# Shaping a minibinder against a DUF721 protein

The starting design is an 88-residue minibinder with three helices, the first of which lies across both helices and strands of its target, a DUF721 domain-containing protein from Wenzhouxiangellaceae.

Target: MEDKPERNLEQVASADRRLQKLIEAGRLFDRLDRLVQPTLPEPARGHIRVACIEGRCLVLAAGSPAWASRARLLADSVLETVNRQLPEPLEQTRVIVVESMAR

Starting design: QDEIDELIELVAQYIKYKFVAAATHNGGNMSPSTKRKRIKSIFNELIEDDDEDDDDDEEEDEEEVFKEAFKAAIKKVRKLVKKAAKKQ

Computed backbone of the complex, before any changes:
């Protein structure tokens, strides 16, 4: 039976700093997104997600232009939720449309 | 092994969002060539690809530039993750 060394994922990260940054970023935004989902109205869940951060701007992804309009209405609430989790508060929100987001 | 696949999907989602955000920066009021350069810059920043500008004559629409950059980034991430998993 093969025993895997301790943490293959950490070994991957230490082997390539670029990969480590990508992994850390992906995990962060996935975590923030999962914290935001229950704060959304139930019909909006899975259609509006936390995507990334650009500078001091929180980027939200919406599955359609209609959901993007609704995301802009919810943006301040989402920003507030996200800012509770960050050491530096973000100042703005921005909504992009990314198809195939629904869960 | 499922952890590796989940990690790849997580990173792919993040890269996709970064590319889309770059392509729609300033409300999408960029020329196609400017959008292409921003996407390429994001790709190089995240992936550190030295495959510089040999393909400059690929003046295709923005969707094809985005898809190509995204596929290349995902392929590179998969390769790096597999290499690290085989290390030792």
């Amino acid at each position: 039976m093969e025993d895997k060394p301790e943490r293959n994922l950490e070994q991957v990260a230490s082997a390539d700093r670029r990969l480590q940054k990508l992994i850390e970023a992906g995990r962060l935004f996935d975590r923030l997104d999962r914290l935001v989902q229950p704060t959304l109205p139930e019909p909006a869940r899975g259609h509006i997600r936390v995507a990334c951060i650009e500078g001091r701007c929180l980027v939200l992804a919406a599955g359609s232009p209609a959901w993007a309009s609704r995301a802009r209405l919810l943006a301040d609430s989402v920003l507030e939720t996200v800012n509770r989790q960050l050491p530096e508060p973000l100042e703005q929100t921005r909504v992009i449309v990314v198809e195939s987001m629904a869960r | 092994q499922d952890e590796i696949d989940e990690l790849i999907e997580l990173v792919a989602q993040y890269i996709k969002y970064k590319f889309v955000a770059a392509a729609t920066h300033n409300g999408g009021n960029m020329s196609p060539s400017t959008k292409r350069k921003r996407i390429k810059s994001i790709f190089n920043e995240l992936i550190e690809d030295d495959d510089e500008d040999d393909d400059d004559d690929e003046e295709e629409d923005e969707e094809e530039v985005f898809k190509e950059a995204f596929k290349a980034a995902i392929k590179k991430v998969r390769k790096l993750v597999k290499k690290a998993a085989k290390k030792q």

Early in helix 1, binder L7, L10, V11 and Y14 cover the target's helical face from L22 to D30. Farther along, binder K16, Y17, K18, V20 and A21 reach the target's strands, as does T24 in the following loop. Helices 2 and 3 add L46, L80 and V81 around target L19 and L22.

All structures and binding changes here come from a model's predictions, not from measurement. Each design is made from the best one so far, called the working design, and compared with it.

## Helix 1 and the supporting helices

The first design combines Q to R at position 1, Y to N at 17, L to S at 80 and A to D at 84. Binder Y17 rests on target A51, A61 and V98, L80 meets target L19, A84 grazes target V12, and Q1 has no lasting partner. The variant is predicted to associate less readily than the working design and is dropped. The model cannot place it reliably. Replacing two large packing residues with small polar ones is a plausible cause, though no edit is isolated.

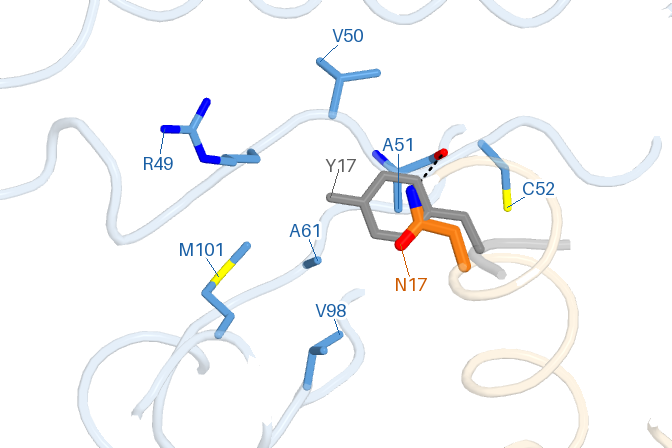
Y to N at position 17 near target A51, A61 and V98, with the old side chain gray, the new one orange and target residues blue. Each close-up shows one of several predicted models, with close polar atoms joined by dashes; only those that persist from model to model count as bonds in the text.

Next, V to I at position 11 and Q to R at 13 are examined. Binder V11 sits against target L22 and I23, while Q13 holds no contact. Predicted binding is enhanced, and this becomes the working design. Binder I11 keeps the same partners, R13 forms a salt bridge with target D30 despite nearby target R103, and K18 gains a hydrogen bond to the backbone of target I53. Fuller packing, the new polar contacts or both may be responsible.

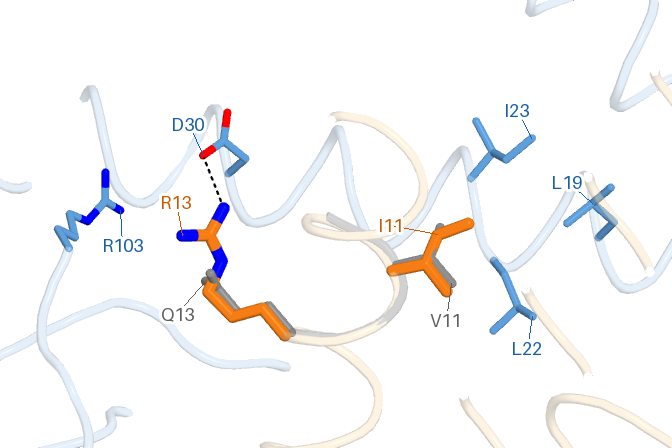
V to I at position 11 and Q to R at 13, with target L22, I23, D30 and R103.

If we introduce A to W at position 85, a helix 3 site with no regular target contact, we see essentially steady predicted binding. The large ring finds no partner either, and the edit is not kept.

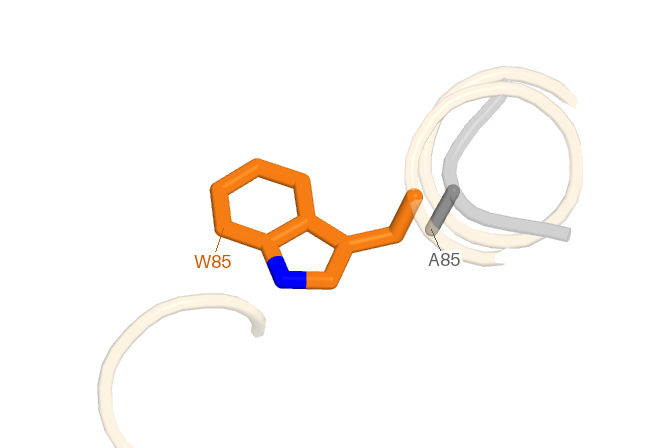
A to W at position 85, with the old binder overlaid on the new pose and no target residue near enough to draw.

The next design pairs L to R at position 10 with L to G at 46. Binder L10 lies on target G26 and D30, and L46 on target L22. This variant is expected to associate less readily and is set aside. Binder R10 still packs, but brings its positive charge near target R27. Binder G46 loses contact, and T24 loses its hydrogen bonds to target R94. Repulsion, lost packing and glycine's tendency to loosen a helix could each contribute.

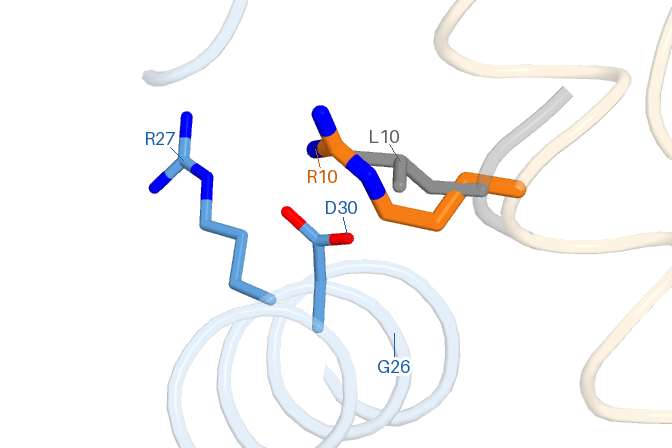
L to R at position 10, beside target G26, R27 and D30.

Here D to N at position 49 is examined, at a loop site that does not engage the target. Predicted binding is largely unaffected, so the working design stands. Binder N49 also lacks a partner, which probably explains why removing the charge matters little.

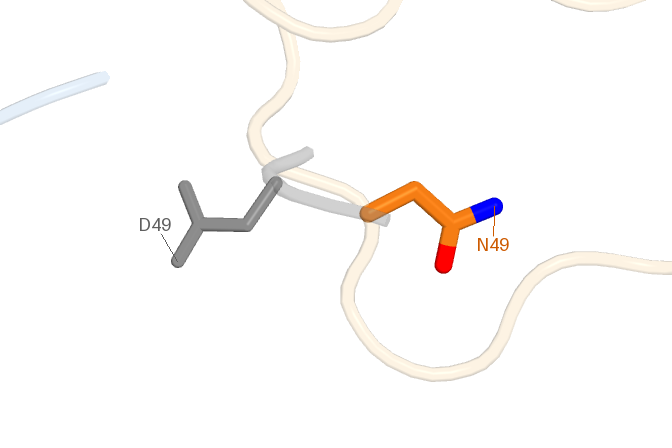
D to N at position 49, with the old binder overlaid on the new pose and no target residue in drawing range.

Another design combines K to Q at position 18, A to M at 21, D to N at 49 and L to H at 80. Binder K18 contacts target C52 and I53, A21 makes a backbone hydrogen bond to target R94, L80 meets target L19, and D49 is free. With these edits we see far looser predicted binding, and none is kept. No dependable pose emerges. The edit at 49 is neutral alone, so suspicion falls on the others, perhaps through crowding at 21 or a polar ring against the target's leucine.

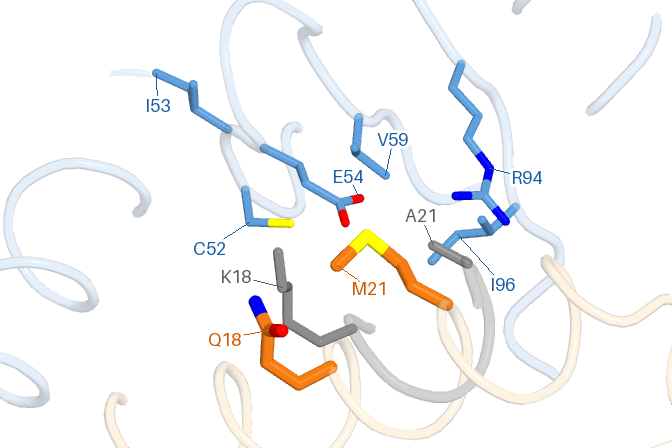
A to M at position 21 and K to Q at 18, near target C52, I53, R94 and I96.

The edit I to K at position 15 replaces a residue that only brushes target L22. The variant is predicted to associate far less readily and is discarded. Its placement is uncertain, and so slight a contact does not explain the loss. The isoleucine may support the binder's own core, where a buried charge would be costly.

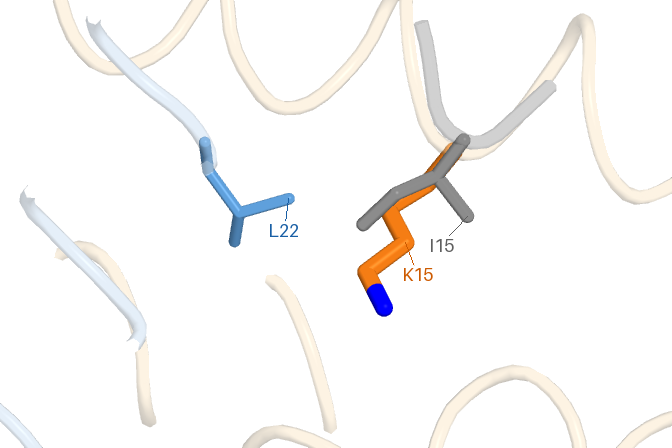
I to K at position 15, near target L22.

Now L to M at position 80 is examined, where the leucine leans on target L19. Predicted binding is enhanced, and the edit joins the working design. Binder M80 reaches target R18 as well as L19, although T24 gives up a hydrogen bond to target R94. Methionine is long and flexible, and may lie along the arginine's hydrocarbon stem while still covering the leucine.

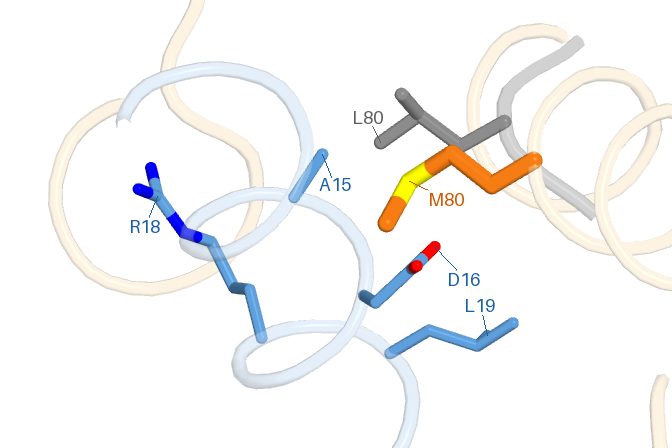
L to M at position 80, with target A15, D16, R18 and L19.

## Along the target's strands

If we introduce A to T at position 22, where alanine just grazes target E54, we see far looser predicted binding, so alanine stays. Binder T22 makes the same faint contact, leaving the result unexplained. Threonine branches close to the backbone and may fit poorly in this part of helix 1.

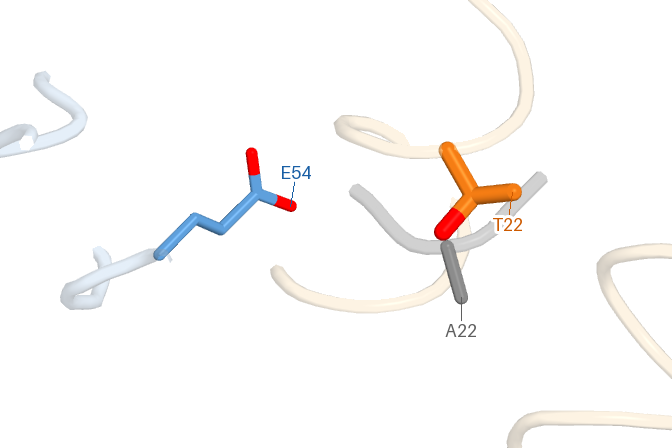
A to T at position 22, beside target E54.

The edit V to T at position 20 alters a residue resting on target I96 and V98. The variant is predicted to associate about as readily as the working design and is not adopted. Binder T20 packs only against target I96, which suggests that its contact with V98 is dispensable.

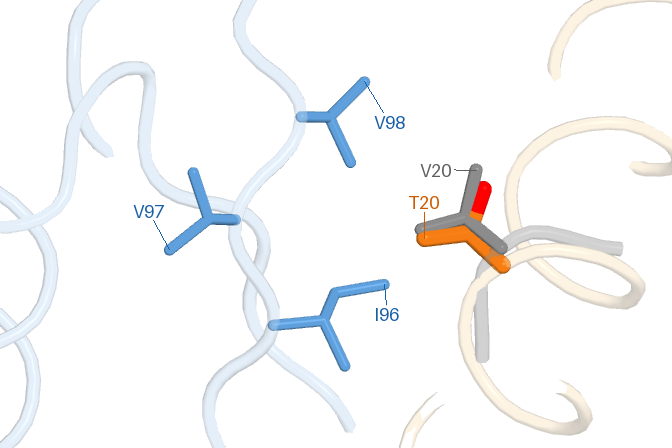
V to T at position 20, over target I96, V97 and V98.

Here E to R at position 6 is examined with V to A at 20. Binder E6 has no stable partner, while V20 covers target I96 and V98. Predicted binding is little affected, and neither edit is kept. Binder R6 forms a salt bridge with target D30 but approaches the like charge of target R34. Binder A20 scarcely reaches the strand, and A21 stops packing against target I96. These effects may cancel, or each may be small.

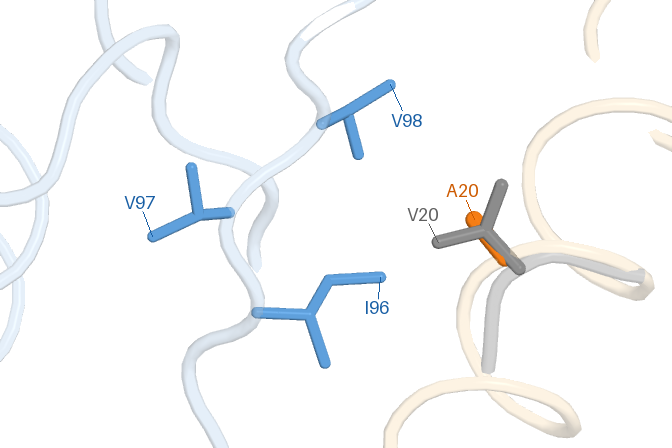
V to A at position 20, facing target I96, V97 and V98.

## Around target C52 and the helical face

The next design carries K to R at position 18, I to L at 47, E to G at 48 and K to L at 83. Binder K18 touches target C52 and bonds to the backbone of target I53. Binder I47 skims target R18 and L22, E48 now only skims target R18, and K83 has no partner. We see tighter predicted binding, and all four edits enter the working design. Binder R18 keeps the packing but loses the hydrogen bond, while the other sites' contacts stay as they were. The contacts do not account for the gain, and no single edit can be credited.

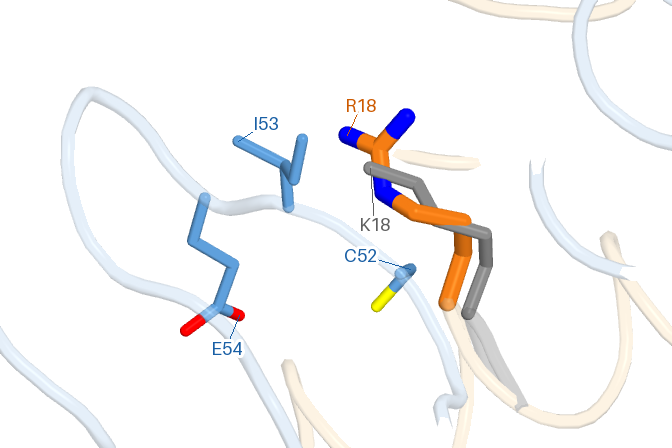
K to R at binder position 18, beside target C52, I53 and E54.

Consider Y to N at position 14, V to A at 20, L to Y at 47 and M to S at 80. Binder Y14 spans target L22, A25, F29 and C52, and V20 covers target I96 and V98. Binder L47 lightly touches target R18 and L22, and M80 lies on target R18 and L19. The variant is predicted to associate far less readily and is dropped. Binder N14 retains only target F29, A20 and S80 make only faint contacts, and binder R18 leaves target C52. Binder Y47 gains a backbone hydrogen bond to target R18. Since alanine at 20 is tolerated in an earlier design, lost packing at 14 and 80 or added bulk at 47 are the likelier causes.

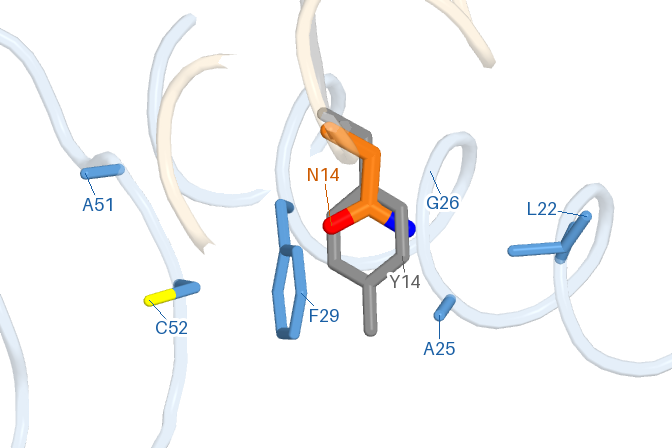
Y to N at position 14, among target L22, A25, F29 and C52.

Now L to Q at position 10, I to V at 11, R to V at 13 and R to K at 18 are examined. Binder L10 and R13 engage target D30, I11 meets target L22 and I23, and binder R18 meets target C52. Predicted binding is essentially unaffected, and the working design stands. Binder Q10 lies on target G26, R27 and D30, V11 keeps the same partners, and K18 recovers the bond to target I53. Binder V13 has no salt bridge, L7 loses target I23, and A21 loses target I96. The salt bridge therefore seems nonessential, at least in this combination.

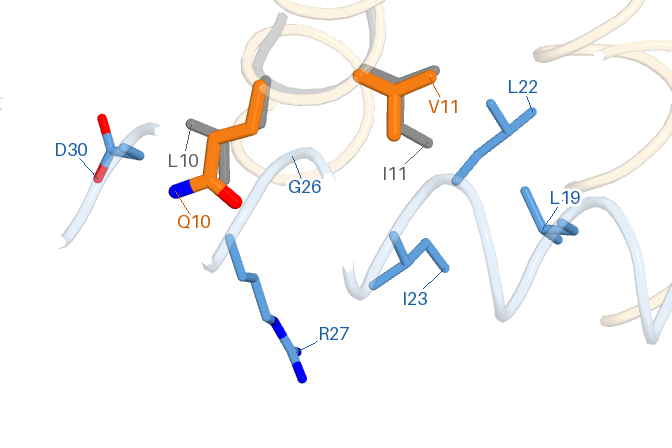
L to Q at position 10 and I to V at 11, along target L22, I23, G26, R27 and D30.

If we introduce L to W at position 47, where leucine brushes target R18 and L22, we see far looser predicted binding, and leucine is retained. Binder W47 makes a backbone hydrogen bond to target R18, while binder E45 loses its own. Tyrosine here also accompanies a large predicted loss, so a bulky ring may disturb how helix 2 sits.

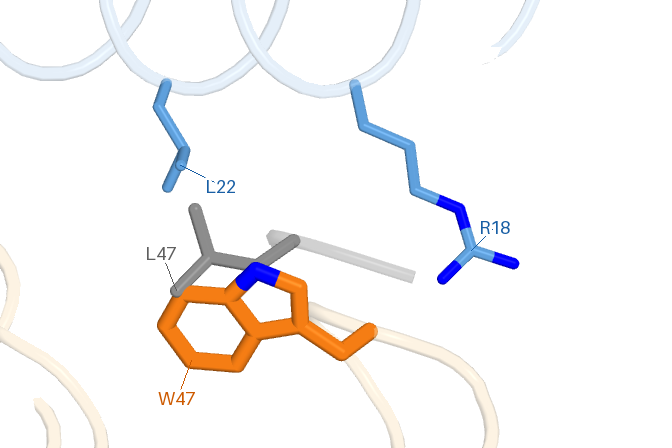
L to W at position 47, near target R18 and L22.

The edit K to M at position 67 changes a helix 3 residue with no persistent target contact. The variant is expected to associate about as readily and is not carried forward. Binder M67 finds no partner either, presumably because it lies too far from the interface.

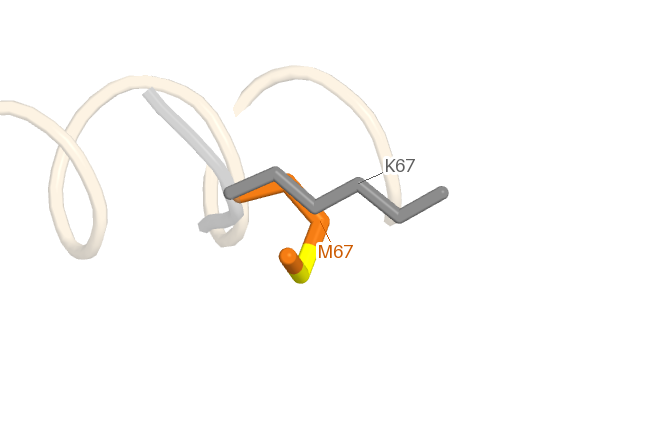
K to M at position 67, with no target residue close enough to show.

## What the target asks of a binder

The best design overall carries V to I at position 11, Q to R at 13, K to R at 18, I to L at 47, E to G at 48, L to M at 80 and K to L at 83. Its predicted binding is far better than that of the starting design, and its interface is modelled with confidence.

Final design: QDEIDELIELIARYIKYRFVAAATHNGGNMSPSTKRKRIKSIFNELLGDDDEDDDDDEEEDEEEVFKEAFKAAIKKVRKMVKLAAKKQ

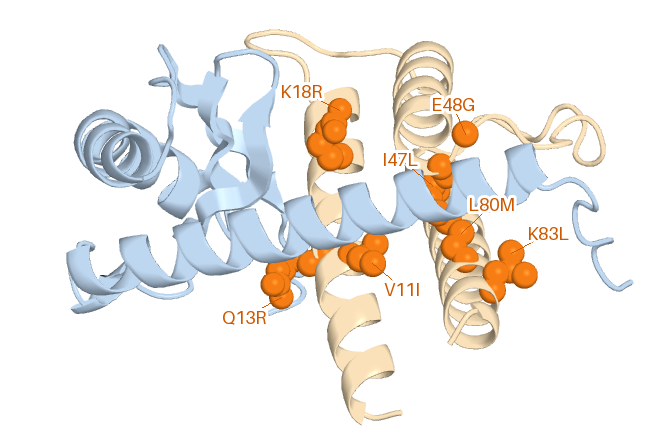
The final complex, with the target pale blue, the binder pale orange and side chains that differ from the start as orange spheres.

The predictions favor a mostly hydrophobic face on helix 1. Aliphatic side chains at binder positions 7 and 11 cover the patch at target L22 and I23, while tyrosines at 14 and 17 extend the packing onto the strands. The other helices support this face with binder L46 on target L22, V81 on target L19, and M80 on target R18 and L19. Methionine at 80 is the only edit that improves predicted binding when tested alone.

Polar contacts border this patch, with salt bridges from binder R13 and K87 to target D30 and D16, respectively. Backbone hydrogen bonds join binder A21 and T24 to target R94, and binder E45 to target R18. Lysine or arginine appears to serve at binder position 18, position 20 accepts smaller or more polar residues, and the edits at 49, 67 and 85 make little difference.

The predictions most clearly disfavor lysine at binder position 15, threonine at 22 and tryptophan at 47. Small polar residues at 14, 17 and 80, and glycine at 46, also look unfavorable, though they appear only in combined edits. Isoleucine at 15, alanine at 22 and an aliphatic residue at 47 are favored even though they hardly touch the target, so a faint contact does not mean that a position is free to change.